The target was a cytokinin riboside 5'-monophosphate phosphoribohydrolase from Planctomycetota, and the binder was a 69-residue minibinder. All structures and binding effects described here were computed, and none was measured.

Target sequence: MASICVFCGSRSGSDAIHVGAATALGRILALRGDTLIYGGGSTGLMGAIADEMLRHGADVVGVIPEALANVELMHTGVSDMRVVPNMHVRKATMHELADAYIALPGGFGTMEELFEVLCWAQLKFHAAPIAVLNPDGYYDGLITLINSMISEQFLDPVYRRLLTAASSADELEAWLHAQFAPSEEIP

Starting binder: SERLERARRRRRVKFQAKQLLLKLYVDDKLSGEEALRRALQYIKEQGVDDPPMVNNIKAYERQVVALQQ

Folding the sequences together gives this model.
């Protein structure tokens, strides 16, 4: 059981595969007994994953800035909704709650959140695992850019391992099990 | 509600234990084993050392040690 922080778009995207990916992840987290930590909105992929979690009776924590409650249509079904004063406190609160980070498809806001936690891991401010769910190649351009950062010597190759890319919800389930499997007793 | 407040406290203690583990390993240069022992002692003192919590903190120790690789 772990608290999984999910970054994703407030829109559904142009293809049903994205909503399907969000719903599949929600089912996996719920059946694992995980808690969803997310942005608190009810629209797009945010709504899709939160609704699936709630359908299974799973725990959901939403974190939404006061100024965005109307814009992102704050989810009324989430019992642990954290209304916070601004985006800085939103990200800090989500960081405090997270055992792992997963980014679903999204736009600039999703990318900003993803790169913040990658940067924090690079700086050793946390060690929580980080992944993207890459349905139908949505994040192929992101992976290409990261490889360019390495080849142009702006990013040390050792930090490539900070980000896992899963091509399906099933791959991401296997990754979650590996990250949180009970350890053997330490000699 | 009581359930909500208990869950919030539990999550806060988990975060504090992880921050302690990270500081001991990264900043204070203790071994992963010693940093883990100290973090597990902290959650025990806070009364939240049930098996799922212990497993979560142990997983974090592996993740912290891997960060140095």
């Amino acid at each position: 059981m772990a608290s999984i922080c999910v970054f994703c778009g407030s829109r559904s995207g142009s293809d049903a595969i994205h909503v399907g990916a969000a719903t599949a992840l929600g089912r996996i987290l719920a059946l694992r007994g995980d808690t969803l930590i997310y942005g608190g909105g009810s629209t797009g992929l945010m709504g899709a994953i939160a609704d699936e979690m709630l359908r299974h009776g799973a725990d959901v924590v939403g974190v939404i800035p006061e100024a965005l409650a109307n814009v992102e249509l704050m989810h009324t079904g989430v019992s642990d909704m954290r209304v916070v004063p601004n985006m800085h406190v939103r990200k800090a609160t989500m960081h405090e709650l997270a055992d792992a980070y997963i980014a679903l498809p999204g736009g600039f806001g999703t990318m900003e959140e993803l790169f913040e936690v990658l940067c924090w891991a690079q700086l050793k401010f946390h060690a929580a695992p980080i992944a993207v769910l890459n349905p139908d190649g949505y994040y192929d351009g992101l992976i290409t850019l990261i490889n360019s950062m390495i080849s142009e010597q702006f990013l040390d190759p050792v930090y490539r391992r900070l980000l896992t890319a899963a091509s399906s919800a099933d791959e991401l389930e296997a990754w979650l099990h590996a990250q949180f499997a009970p350890s053997e007793e330490i000699p | 509600s009581e359930r909500l407040e208990r869950a919030r406290r539990r999550r806060r203690v988990k975060f504090q234990a992880k921050q302690l583990l990270l500081k001991l390993y990264v900043d204070d240069k203790l071994s992963g084993e010693e940093a883990l022992r100290r973090a597990l002692q902290y959650i025990k003192e806070q009364g939240v050392d049930d098996p799922p919590m212990v497993n979560n903190i142990k997983a974090y120790e592996r993740q912290v040690v891997a960060l140095q690789q």

The site ran across the target's strands, helices and loops. The binder's helix 1 lay along the acidic target residues D59, D80, E96 and D99, with R82 and L97 nearby. Helix 3 and the binder's tail met the target loop from K124 to P129, along with R161 and the stretch around F180. Each trial was compared with the baseline, the best design up to that point.

## Trial 1: positions 18, 59 and 69

With K18M, A59G and Q69D, the design was expected to be a far weaker binder, and no reliable pose emerged. In the baseline, K18 in helix 1 formed a salt bridge with target D99, A59 in helix 3 rested against target F180, and the terminal Q69 only grazed the target. Methionine cannot form a salt bridge, and glycine offers less packing and tends to loosen helices. Either could have hurt, but the swaps were not separated.

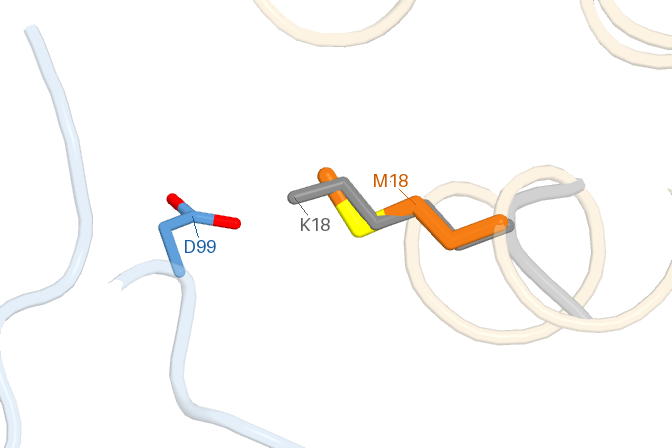
K18M near target D99, overlaid on the baseline pose, with the old side chain gray, the new one orange and target residues blue. These views use one predicted model apiece and draw its polar contacts as dashes; the text counts only contacts that most of the models share.

## Trial 2: position 11

R11F underperformed badly in silico, leaving no trustworthy pose. R11, in helix 1, had paired with target D80 and packed against L97, while sitting close to the like charge of target R82. Phenylalanine gave up the charge for a hydrophobic ring, but the old contacts alone did not explain so large a drop.

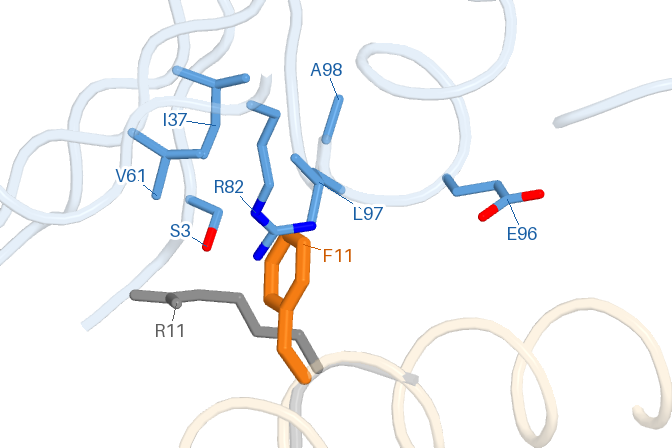
R11F overlaid on the baseline pose, near target S3, I37, V61 and L97.

## Trial 3: position 11

R11L outperformed the baseline in silico and was carried forward. Leucine kept the packing against target L97, shedding both the D80 salt bridge and the proximity of like charge to R82. Binder R8 gained packing on D80, while R62 lost its hydrogen bond to target S183 and L67 its contact with K124.

The salt bridge at position 11 thus looked dispensable. Relief of repulsion may have helped, but could not be the whole story, since phenylalanine had removed the same charge.

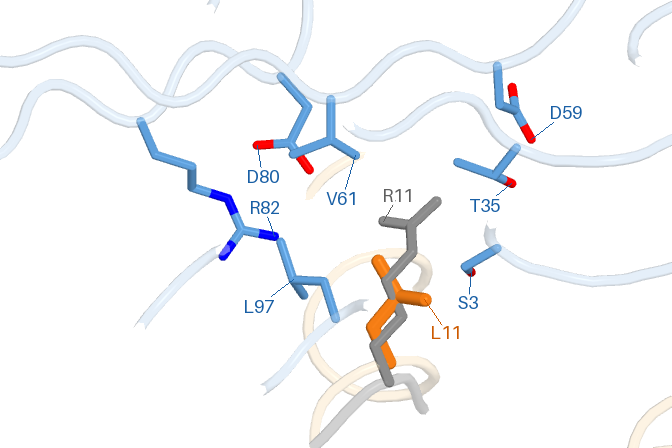
R11L with target V61, D80, R82 and L97.

## Trial 4: positions 8, 62 and 67

Combining R8K, R62K and L67W gave what was expected to be a much weaker binder, with no dependable pose. R8 in helix 1 had paired with target D80 and packed on R82. In helix 3, R62 had donated a hydrogen bond to the backbone of target A181, and L67 had touched A127. Lysine keeps arginine's charge with less reach, and tryptophan needs more room than leucine, but no single swap could be blamed.

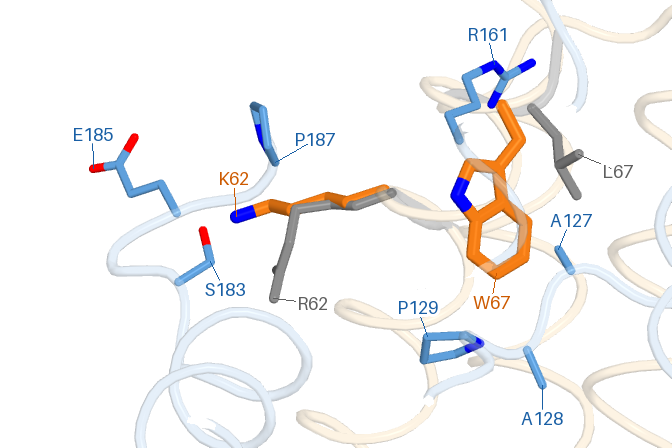
L67W and R62K overlaid on the baseline pose, near target A127, R161 and S183.

## Trial 5: positions 14, 52 and 67

K14L, P52F and L67W together underperformed by a wide margin in silico, and the binder's placement became uncertain. K14 in helix 1 had hydrogen-bonded to target S3 and formed a salt bridge with D99, neither of which a leucine side chain can do. The aromatic rings replaced helix 3 residues that had packed on target M1 and A127. L67W had now featured in two poor variants, though never alone.

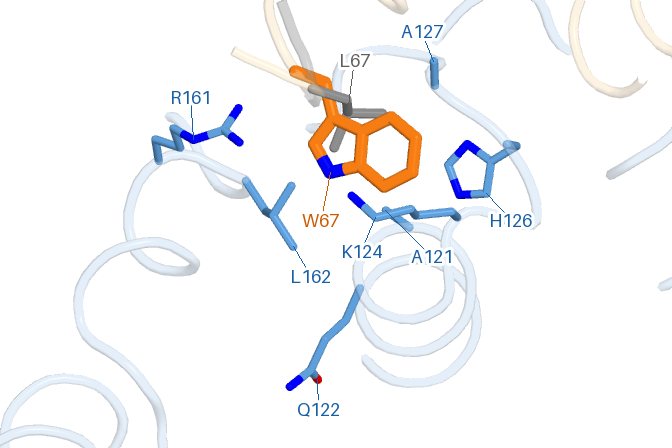
L67W overlaid on the baseline pose, near target K124, A127, R161 and L162.

## Trial 6: position 69

The Q69M variant was expected to be a far weaker binder and yielded no reliable pose. Q69, at the tip of the tail, had only brushed target R161, so the contacts offered no explanation.

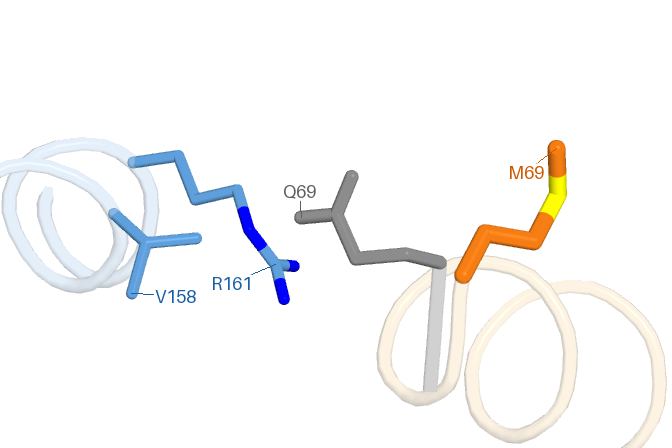
Q69M overlaid on the baseline pose, beside target V158 and R161.

## Trial 7: positions 3, 8 and 52

R3E, R8I and P52L sharply underperformed in silico, with no credible pose. In helix 1, R3 and R8 had formed salt bridges with target D59 and D80, respectively. Glutamate would face D59 with a like charge, and isoleucine cannot pair with D80. These were plausible costs, but they could not be separated from the change to P52, which had packed on target M1.

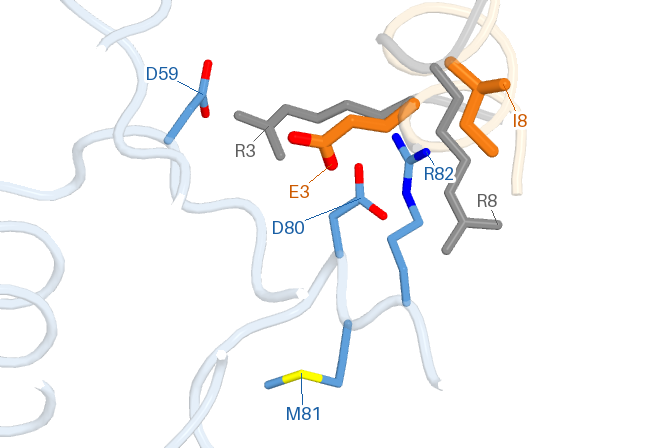
R8I and R3E overlaid on the baseline pose, near target D59, D80 and R82.

## Trial 8: position 63

Q63R performed about as well as the baseline in silico and was not kept. In helix 3, arginine preserved glutamine's packing on target A127 and P129, but hydrogen-bonded to the backbone of A127 instead of Q179. Binder K18 and N56 gained backbone hydrogen bonds to target A98 and M1, respectively, and N56 also packed on F180. The added contacts brought no clear predicted benefit.

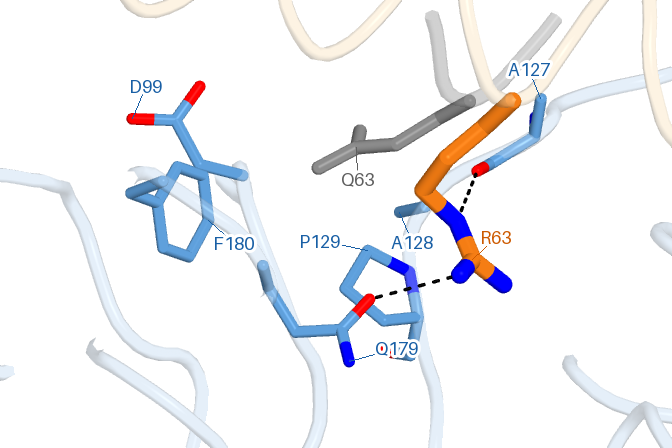
Q63R with target A127, P129 and Q179.

## Trial 9: positions 22, 56 and 64

With L22R, N56V and V64L, a much weaker binder was expected, and it sat in a different pose. L22 in helix 1 had packed on target F125, and V64 in helix 3 on A127; neither replacement held a lasting contact. N56 had hydrogen-bonded to target D99, whereas valine lay against G33. Losing that bond or putting charge beside F125 might have displaced the binder, but neither was tested alone.

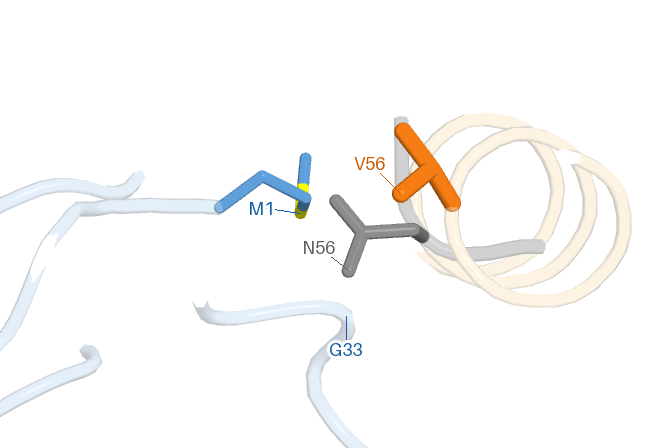
N56V near target M1 and G33, with the old binder laid onto the new pose.

## Trial 10: positions 10, 56 and 62

R10Q, N56Q and R62K underperformed heavily in silico and left the pose unresolved. R10 in helix 1 had made no lasting target contact, while N56 and R62 had hydrogen-bonded to target D99 and the A181 backbone, respectively. Both helix 3 swaps preserved the general chemistry but altered the reach, which may matter for such directional bonds. The individual effects remained unknown.

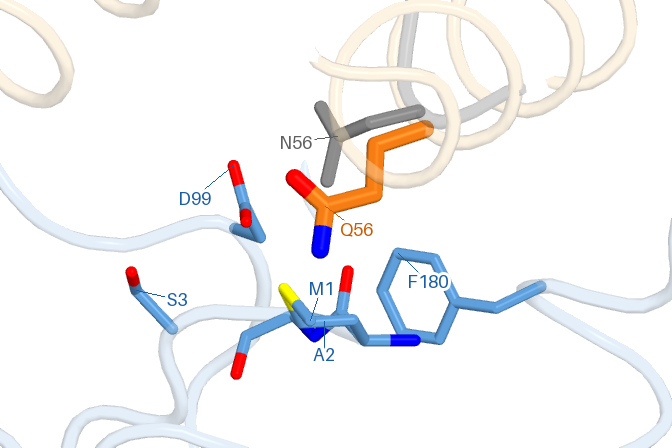
N56Q overlaid on the baseline pose, near target M1, D99 and F180.

## Trial 11: position 60

Y60F was expected to make a far weaker binder, and no convincing pose was found. Y60, in helix 3, had both packed on target A127 and hydrogen-bonded to its backbone. Phenylalanine lacks only the hydroxyl, so this single swap suggested that the hydrogen bond helped hold the helix against the target loop.

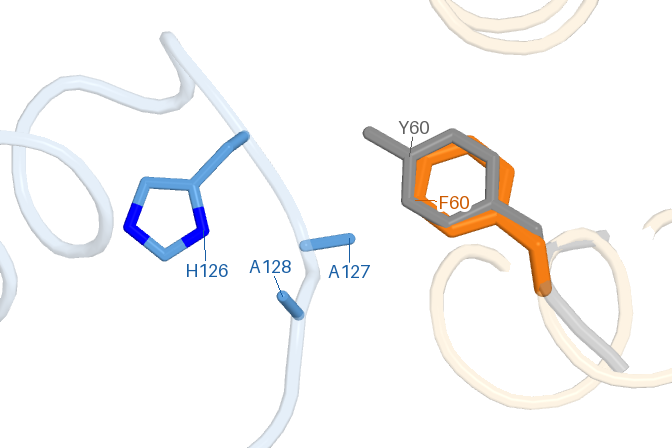
Y60F overlaid on the baseline pose, beside target H126, A127 and A128.

## Trial 12: position 52

P52M outperformed in silico and joined R11L in the baseline. Like proline, methionine packed on target M1. Binder K18 gained a hydrogen bond to the A98 backbone, and N56 exchanged its bond to D99 for one to the M1 backbone. A flexible side chain may have fitted M1 better, or removing proline may have eased helix 3. The earlier phenylalanine and leucine had come with other swaps, so they could not settle which.

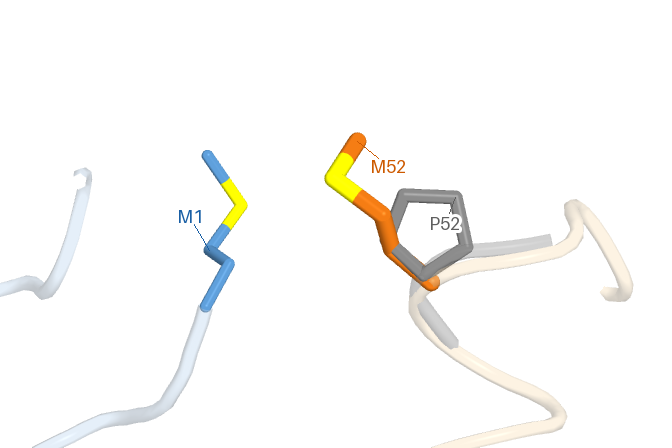
P52M beside target M1.

## Trial 13: position 68

Q68N left the expected binding essentially unchanged and was set aside. In the binder's tail, the shorter amide kept the hydrogen bond to target K124 and added packing against it. Either length appeared to serve.

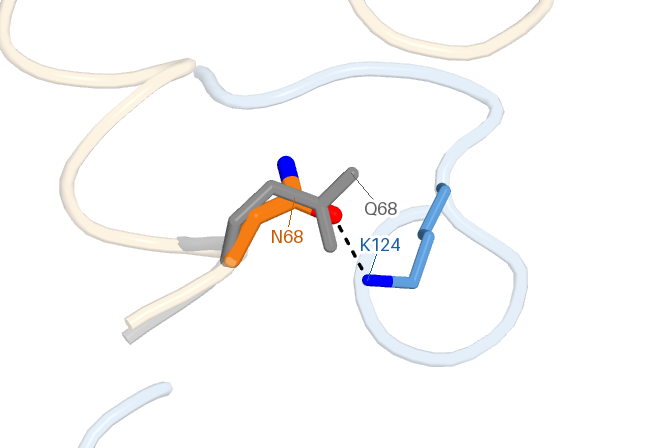
Q68N beside target K124.

## Trial 14: positions 11, 63 and 69

L11F, Q63R and Q69M together were expected to give a stronger binder, and all three entered the baseline. Where leucine had packed only on target L97, F11 also reached S3, I37 and V61, covering a largely hydrophobic patch. R63 moved the hydrogen bond from the Q179 backbone to that of A127, and added A128 to the packing on A127 and P129. M69 packed on target K124 and A127 and made a backbone hydrogen bond to K124, where glutamine had scarcely engaged the target.

Binder L67 gained packing on target R161 and L162, and N56 returned to D99. The backbone bonds gained in trial 12 disappeared, as did R8's packing on D80.

No one swap could take the credit. Introduced singly into earlier baselines, F11 and M69 had each fared very poorly and R63 had been neutral. Their value apparently depended on the surrounding sequence, which now included M52.

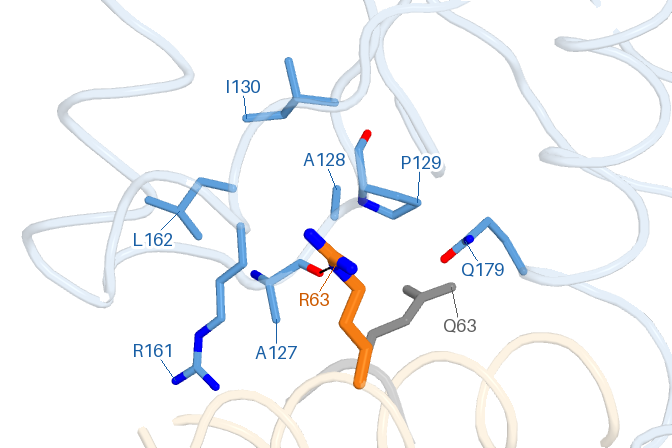
Q63R with target A127, A128, P129 and Q179.

## Trial 15: position 26

V26I roughly matched the baseline in silico and was not adopted. The larger side chain in helix 1 packed on target K124, which valine had only skimmed, but binder M69 lost its backbone hydrogen bond to that lysine. The gain and loss may have cancelled.

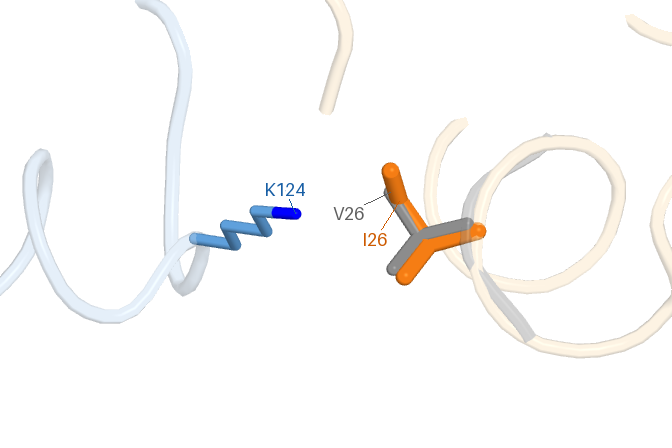
V26I beside target K124.

## Trial 16: position 66

With A66L, the binder was expected to be neither stronger nor weaker, so alanine stayed. Both side chains in helix 3 made only glancing contact with target R161, and the extra bulk seemed to find nothing to pack against.

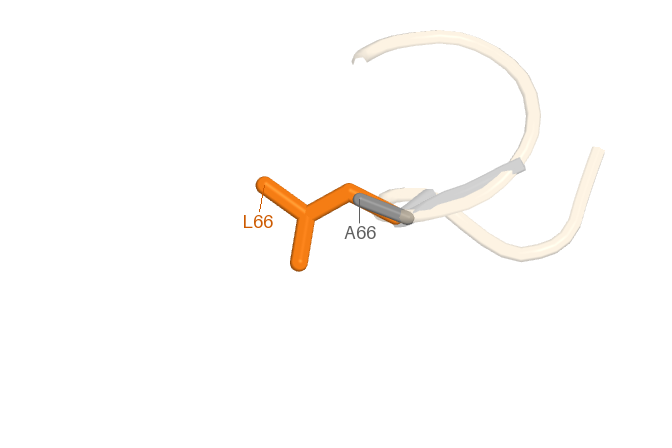
A66L, with no target residue close enough to be drawn.

## Trial 17: position 8

R8T came out about level in silico and was not retained. Threonine gave up the salt bridge with target D80, but replaced a like-charge approach to R82 with a hydrogen bond. Binder F11 also lost touch with target I37. Arginine's attraction to D80 may have been partly offset by repulsion from R82, leaving little to lose.

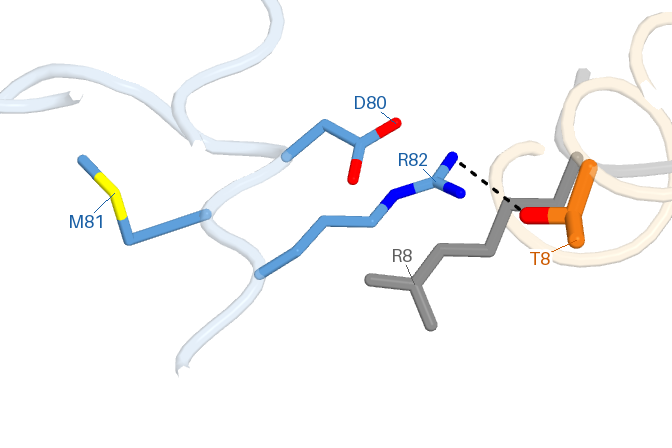
R8T with target D80, M81 and R82.

## Trial 18: positions 11, 62 and 69

F11V, R62W and M69R greatly underperformed in silico, and the baseline stood. V11 touched only target L97, abandoning S3, I37 and V61. W62 held no lasting contact, where arginine had bonded to the A181 backbone and packed on S183. R69 left target K124 and A127 for a backbone hydrogen bond to R161. Binder L4, K14 and A59 also lost contacts with target D80, S3 and F180, respectively. The interface had thinned in several places, so the cost could not be assigned to one swap.

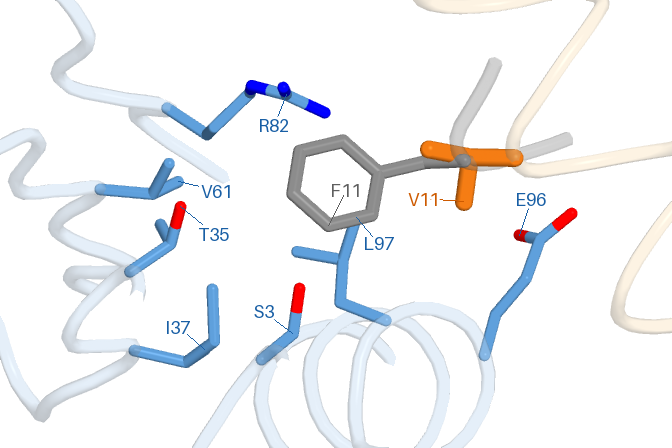
F11V with target S3, I37, V61 and L97.

## What the target favored

The best design came from trial 14 and differed from the start by R11F, P52M, Q63R and Q69M. It was expected to be a far stronger binder than the starting design, and its interface was predicted with confidence.

Final binder: SERLERARRRFRVKFQAKQLLLKLYVDDKLSGEEALRRALQYIKEQGVDDPMMVNNIKAYERRVVALQM

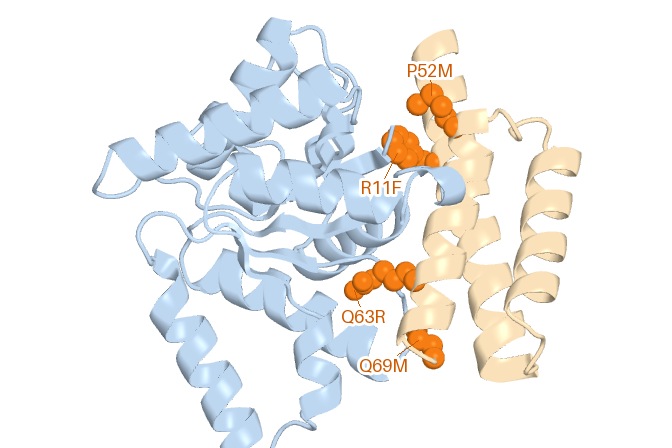
The final complex, with the target pale blue, the binder pale orange and the side chains that differ from the start as orange spheres.

Along helix 1, the predictions favored a hydrophobic residue at position 11 against target L97: leucine at first, and phenylalanine in the final combination. Around it, the best design kept positive side chains, with R3 facing target D59, and K14 and K18 facing D99, though none was tested alone. Position 8, beside both D80 and R82, accepted arginine or threonine.

Along helix 3, the predictions favored methionine at 52 against target M1 and, most clearly, tyrosine at 60, bonded to the A127 backbone. Position 63 accepted glutamine or arginine as a donor to the target backbone. N56, R62 and L67 also carried the interface, and every variant altering them fared poorly, always alongside other swaps. M69 suited target K124 and A127 only in the final combination.

The predictions argued against removing the Y60 hydroxyl and, less directly, against stripping positive charge from the contacts with target D59 and D99 or placing tryptophan at 62 or 67. Extra bulk at 26 or 66 brought no clear gain. Above all, they favored judging F11 and M69 within the whole sequence, since neither had succeeded when introduced alone.